Arginine was the signature residue of this site, recurring across the strands of a sheet beside a threonine, an isoleucine and several acidic side chains. The target was a sensor histidine kinase from Actinomycetes, possibly a single domain of it, and the binder was a 64-residue minibinder. Nothing was measured experimentally: all structures and effects on binding were model predictions.

Target sequence: MLGLLRETGEPSVAAPQRTLSDLDELIADTRSAGTSVRSRSRGSLDTLPAVVSREGYRIVQEGLTNAARHGHGPVTVRVDVSPDGLEIELINAVARSASGGAAAPGGGRGLIGMRERVLLLGGRVTAGVDGEVWRVRVRLPIGADG

Starting binder: SRARYYLRRFLRLGTQRAGDEVMDALFELADEGQDDPAADREFVEVHAEVGAASLRNGRYPPPA

The predicted pose of the binder on its target:
Amino acid sequence: MLGLLRETGEPSVAAPQRTLSDLDELIADTRSAGTSVRSRSRGSLDTLPAVVSREGYRIVQEGLTNAARHGHGPVTVRVDVSPDGLEIELINAVARSASGGAAAPGGGRGLIGMRERVLLLGGRVTAGVDGEVWRVRVRLPIGADG
Amino acid sequence: SRARYYLRRFLRLGTQRAGDEVMDALFELADEGQDDPAADREFVEVHAEVGAASLRNGRYPPPA
Repeated sequence: MLGLLRETGEPSVAAPQRTLSDLDELIADTRSAGTSVRSRSRGSLDTLPAVVSREGYRIVQEGLTNAARHGHGPVTVRVDVSPDGLEIELINAVARSASGGAAAPGGGRGLIGMRERVLLLGGRVTAGVDGEVWRVRVRLPIGADG
Repeated sequence: SRARYYLRRFLRLGTQRAGDEVMDALFELADEGQDDPAADREFVEVHAEVGAASLRNGRYPPPA
């Protein structure tokens, strides 16, 4: 305690955490920044537990940032809610072996952090090059509290 | 396949409408690909070709 640390009344984070209810705004912002995005969601996003919905938003946000940095052409985003959970897939084109043998595109720190968070929620994630696309697939369980 | 038919139209015409038709076909392939590996492979291939064309010619620019 350091008595001074966090100084006790650490103010709340000023911006509330975004959730998948903000997905349309995220897509629109990404398009305004110059990235071609095609998005489709299915199922009721409003039924997601808050933790799952916040992580889902972050996954899409980080995936779109990665696509803008490393890919070309449209990014496809699918967000599906079902009784089995939340499924998210992001895909964008990349040149096959364009990196000359380097690891898959995508910042290592961002992907590592996402994998850790997904695992903490009991989910699964795969990310990598598949032919001439970069593909991220994430599954987050819902109702696991039950 | 329907997706490749629309892809060829998009590559030739380069219009926004032709691009929208390809993207609709792509989402149908994505849905089918959840349970059909051949559909999933086609989805990936067509997606890659749309991306290459977009980079090469700007024939499918981002929505305004």

Trial 1, G51P, was predicted to be very harmful. Gly51, in binder helix 3, had only grazed target His72, Gly73, Pro74 and Ala93, and the proline variant could not be placed reliably. Proline lacks a backbone amide hydrogen and may have distorted the helix or crowded this close approach.

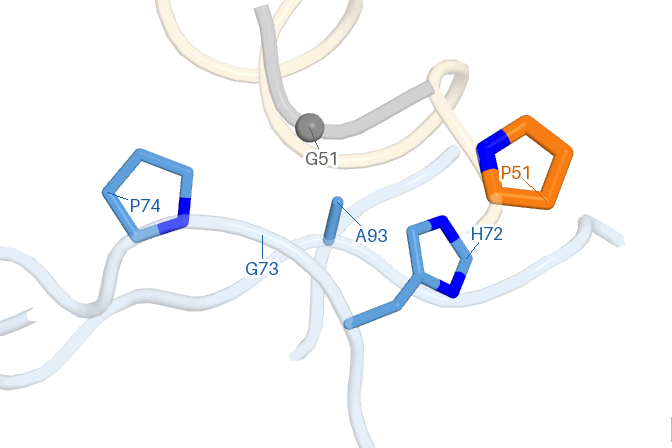
G51P laid onto the earlier pose near target His72, Gly73, Pro74 and Ala93, with the old residue gray, the new orange and the target's blue. Each close-up shows one of several predicted models, with close polar atoms joined by dashes; only those that persist from model to model count as bonds in the text.

In trial 2, A48L gave a large predicted loss. Ala48 of binder helix 3 had rested against target Glu132; with leucine, no dependable binding mode emerged. The space beside that target loop may have been too tight for a branched side chain.

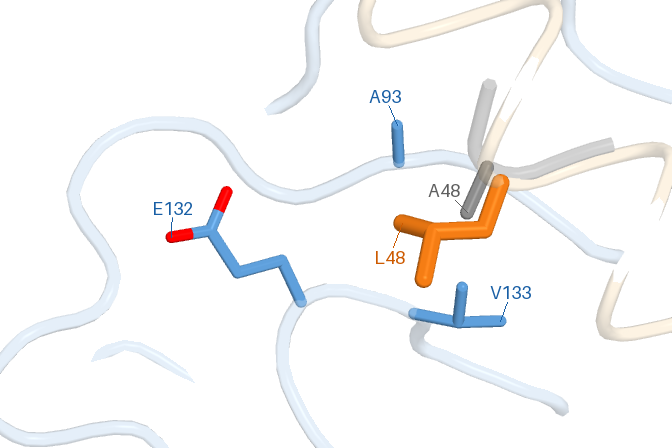
A48L beside target Ala93, Glu132 and Val133.

With F27Y, in trial 3, predicted binding was much weaker. Phe27 of binder helix 2 had lain across target Arg38, Ser39, Arg40, Thr76 and Arg78. Adding just a hydroxyl left the complex uncertain, perhaps because that group lacked room or a hydrogen-bond partner against the sheet.

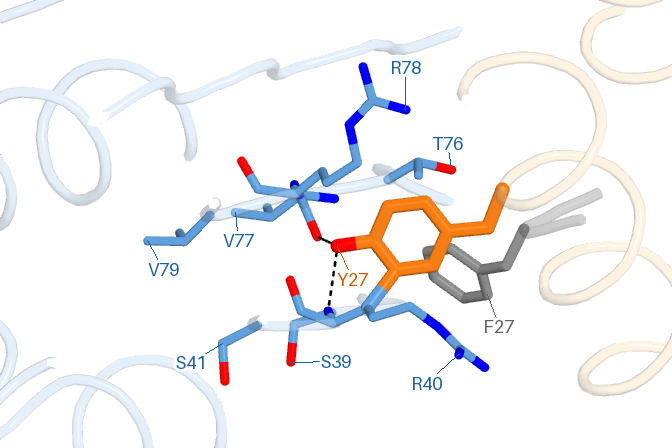
F27Y with target Ser39, Arg40, Thr76 and Arg78.

Trial 4 combined A30Y/A48I and was predicted to bind far worse. Binder Ala30, in helix 2, had touched target Arg78, and binder Ala48 target Glu132. Enlarging both left no trustworthy pose, suggesting crowding, although neither mutation could be blamed individually.

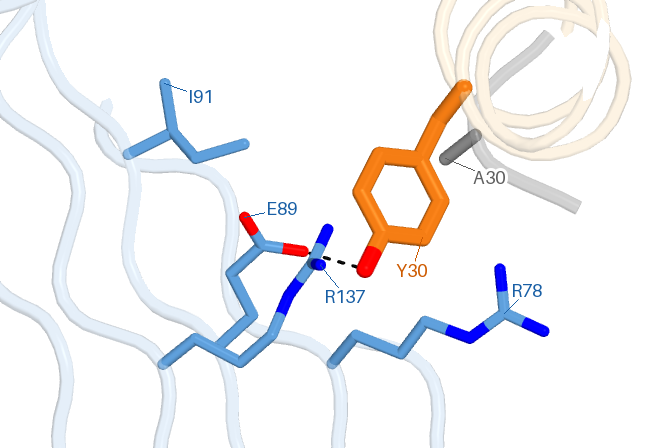
A30Y near target Arg78, Glu89, Ile91 and Arg137.

L55M, in trial 5, was predicted to be harmless. Like leucine, methionine in binder helix 3 leaned on target His72, and binder Tyr60 gained contact with target Pro74. Either hydrophobic side chain seemed adequate, and the starting sequence remained the best design so far.

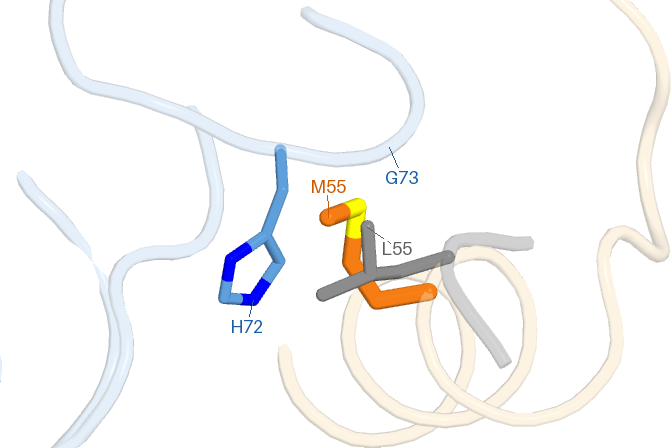
L55M beside target His72 and Gly73.

Trial 6, F27T, produced a large predicted loss. Without the binder's ring spanning target Arg38, Ser39, Arg40, Thr76 and Arg78, no reliable arrangement was found. Threonine was probably too short to cover that surface, and it also suits helices poorly.

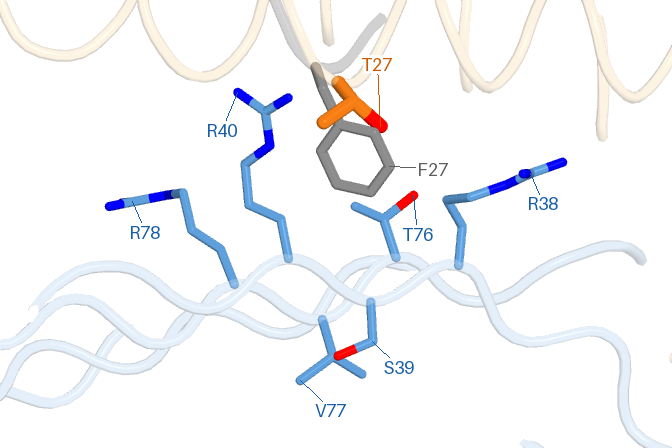
F27T facing target Arg38, Arg40, Thr76 and Arg78.

In trial 7, F43Y was predicted to be helpful. Phe43 of binder helix 3 had packed against target Ile91; tyrosine kept that contact and added a hydrogen bond to target Glu89. Binder Tyr60 also met target Ser36 and Pro74. A hydroxyl-tipped ring apparently suited this border between nonpolar and acidic surface, and the mutation was carried forward.

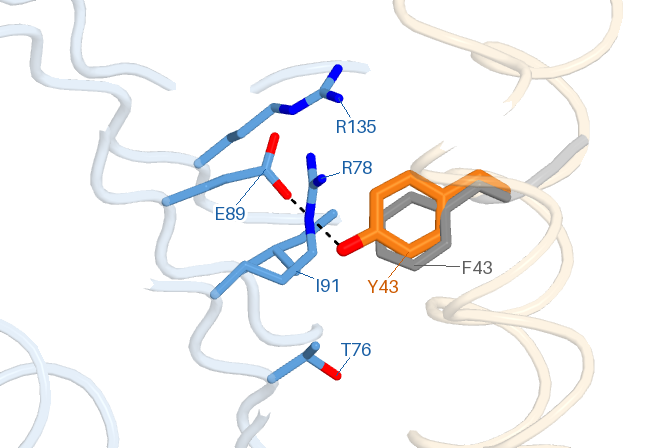
F43Y with target Glu89, Ile91 and Arg135.

D31W/D40W, in trial 8, made predicted binding far weaker. Binder Asp31, in helix 2, had formed salt bridges with target Arg40, Arg42 and Arg78. Binder Asp40, in helix 3, had paired with target Arg135, despite the like charge of target Asp130 nearby. The variant had no credible placement, plausibly because bulky neutral rings displaced the ion pairs, but the two effects were not separated.

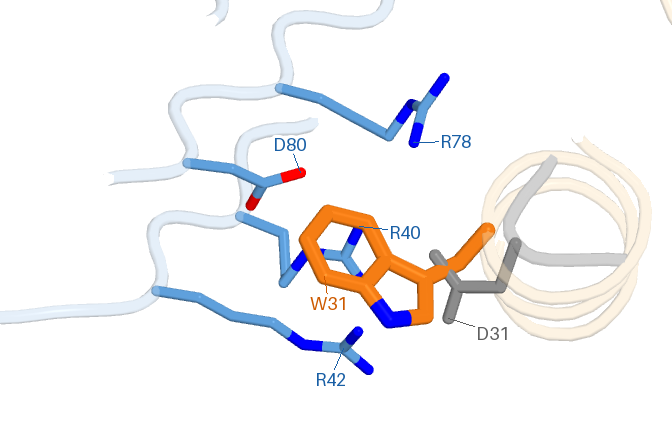
D31W laid onto the earlier pose near target Arg40, Arg42, Arg78 and Asp80.

Trial 9, M23Y, brought a predicted gain and was kept. In binder helix 2, tyrosine touched target Arg38 and Pro74, as methionine had. Binder Tyr43 shifted its packing from target Ile91 to Glu89 and Arg135, and binder Asp31 approached target Asp80. Binder His47 lost a hydrogen bond to the target Ile91 backbone, and binder Val50 left target Pro74. These changes did not clearly explain the gain, though a flat ring may have fitted better against arginine and proline.

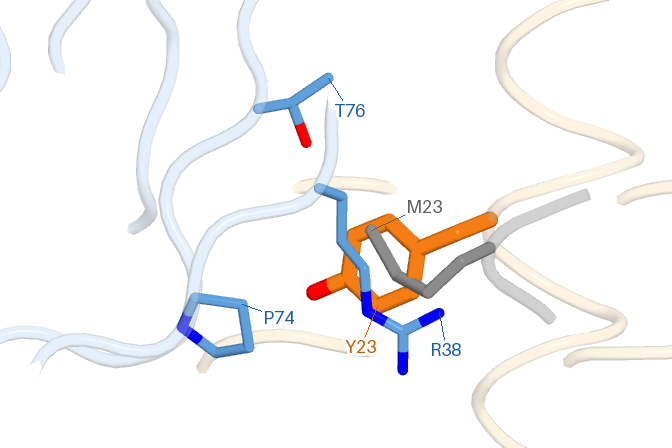
M23Y beside target Arg38, Pro74 and Thr76.

V44I, in trial 10, left predicted binding essentially unchanged. Val44 of binder helix 3 had contacted target Asp130 and Arg135, and isoleucine reached Val133 as well. Binder Tyr43 exchanged target Arg135 for Ile91. The extra carbon seemed tolerated without benefit, so M23Y/F43Y remained the best design so far.

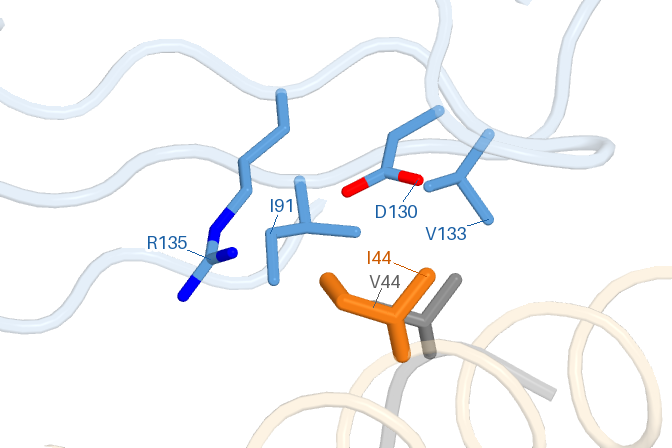
V44I with target Ile91, Asp130, Val133 and Arg135.

In trial 11, A30Q was predicted to be strongly harmful. Where the binder's alanine had touched only target Arg78, glutamine packed against and hydrogen-bonded to both Arg78 and Glu89. However, binder Ser54 and Leu55 lost contact with target Pro74 and Gly73, respectively. The new bonds may not have repaid the cost of fitting a longer, polar side chain into a close interface.

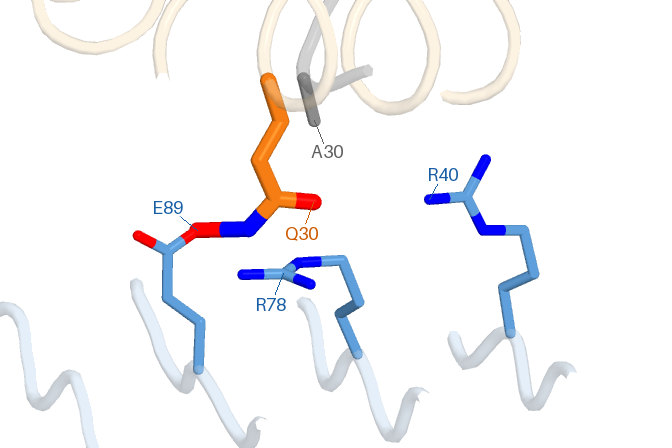
A30Q near target Arg40, Arg78 and Glu89.

The Y23D variant of trial 12 was predicted to bind much worse. Aspartate formed a salt bridge with target Arg38 but gave up the ring's contact with Pro74. The binder shifted: its Asp20 lost a salt bridge to that same arginine, and its Ala48 and Leu55 parted from target Glu132 and Gly73. The new charge appeared merely to replace an existing ion pair, at the expense of packing.

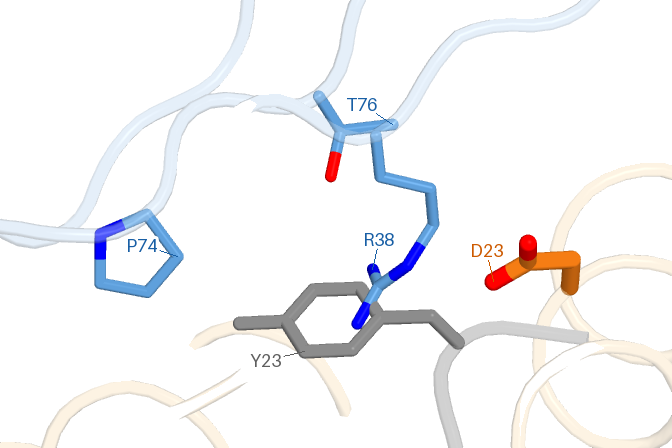
Y23D with target Arg38, Pro74 and Thr76.

Trial 13, P63Q, was predicted to be neutral and was not retained. Pro63, in the binder's terminal loop, had touched target Arg31, whereas glutamine found no consistent partner. That peripheral contact probably contributed little.

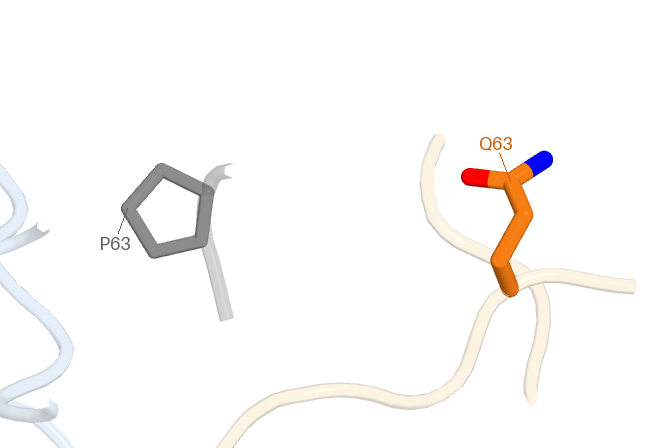
P63Q, with the old binder laid onto the new pose and no target residue close enough to draw.

D31I, in trial 14, caused a large predicted loss. Binder Asp31 had paired with target Arg40 and Arg42, and with isoleucine the binding mode became uncertain. Those salt bridges likely outweighed any repulsion from target Asp80, consistent with trial 8.

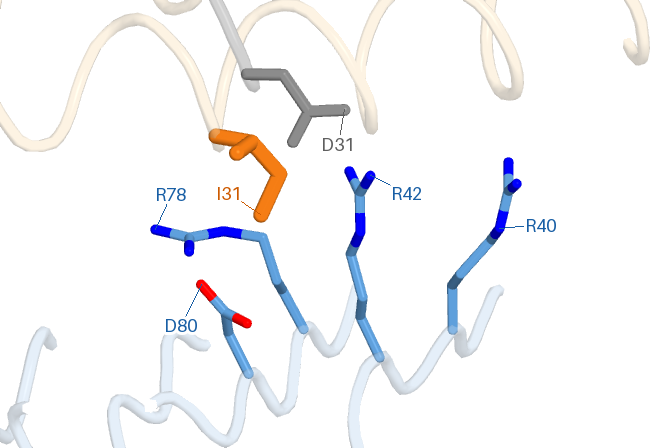
D31I facing target Arg40, Arg42, Arg78 and Asp80.

With Y43H, in trial 15, predicted binding was far weaker. Binder Tyr43 had hydrogen-bonded to target Glu89 and lain against Glu89 and Arg135; the histidine variant could not be positioned with confidence. Since phenylalanine had supported a complex without that bond, the smaller, more polar ring was the likelier problem.

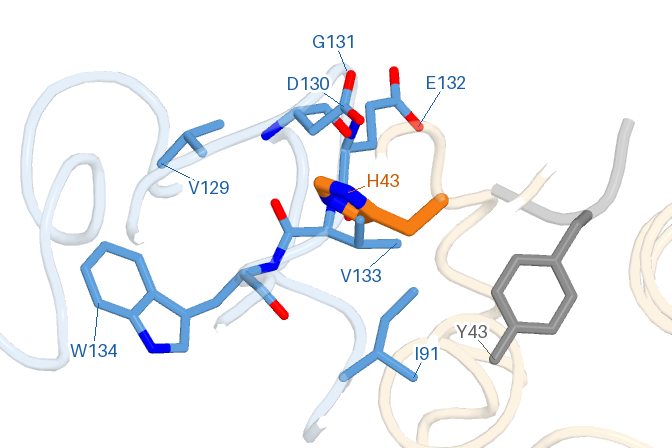
Y43H laid onto the earlier pose, with target Ile91, Asp130, Glu132 and Val133.

Trial 16, H47I/A52H, was predicted to bind better, and both helix 3 mutations were kept. Binder Ile47 preserved histidine's packing against target Thr76 and Ile91 with a wholly nonpolar side chain. Binder Ala52 had scarcely reached target Ala93, whereas His52 hydrogen-bonded to target Arg96 and the Val94 backbone and rested on Glu132. Binder Tyr23 gained packing and a hydrogen bond with target Thr76, and binder Tyr43 returned from target Arg135 to Ile91. Binder Phe27 and Val44 lost target Arg38 and Asp130, respectively. Better nonpolar packing, new anchoring to the target loop, or both could have been responsible.

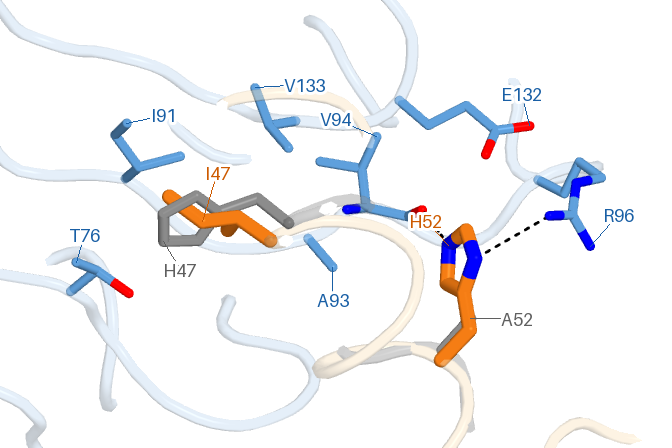
H47I/A52H with target Thr76, Ile91, Val94, Arg96 and Glu132.

In trial 17, F27L was predicted to be very harmful. Binder Phe27 had covered target Ser39, Arg40, Thr76 and Arg78, but leucine reached only Arg40, and binder Tyr23 lost its hold on target Thr76. Together with the tyrosine and threonine results, this suggested a need for phenylalanine's broad, unsubstituted ring rather than hydrophobicity alone.

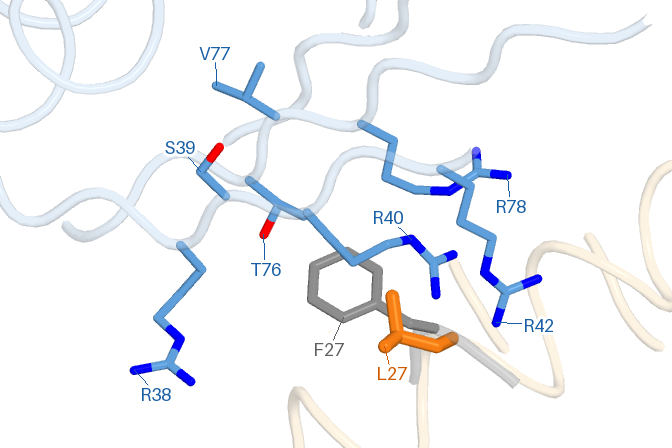
F27L facing target Ser39, Arg40, Thr76 and Arg78.

The best design overall came from trial 16 and carried M23Y/F43Y/H47I/A52H. It was predicted to bind far better than the starting design, with a confidently modelled interface.

Final binder: SRARYYLRRFLRLGTQRAGDEVYDALFELADEGQDDPAADREYVEVIAEVGHASLRNGRYPPPA

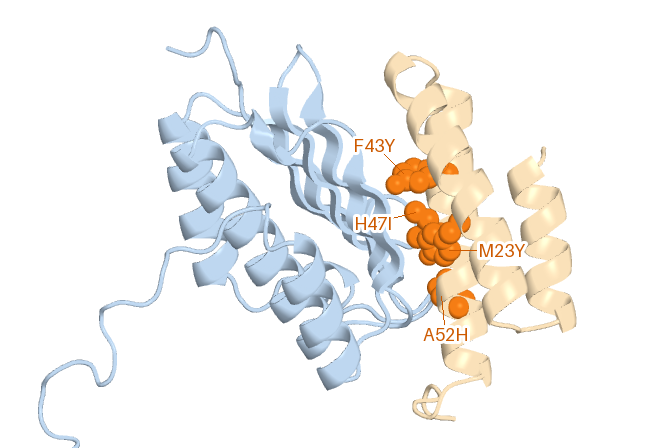
The final complex, with the target pale blue, the binder pale orange and the side chains of M23Y/F43Y/H47I/A52H as orange spheres.

Overall, the predictions favored aromatic rings laid on the target's sheet, with acidic residues meeting its arginines. On binder helix 2, this meant Phe27 across target Arg40, Thr76 and Arg78, Tyr23 against target Arg38 and Thr76, and Asp31 paired with target Arg40 and Arg42. Binder Asp20 and Asp40 added salt bridges to target Arg38 and Arg135, though neither was tested alone. On binder helix 3, the predictions favored Tyr43 bridging target Glu89 and Ile91 and, as a pair, nonpolar Ile47 on the sheet and hydrogen-bonding His52 at the target's Val94–Arg96 loop.

Binder positions 30, 48 and 51 fared best with their original alanine or glycine, while 44 and 55 accepted similar hydrophobic residues and 63 tolerated glutamine. The changes to avoid, by these predictions, were bulk or proline at the small positions, replacing Phe27, removing the charge of Asp31, and trading either interface tyrosine for a smaller polar residue. A new hydrogen bond or salt bridge gave no assurance of a predicted gain when existing packing was lost.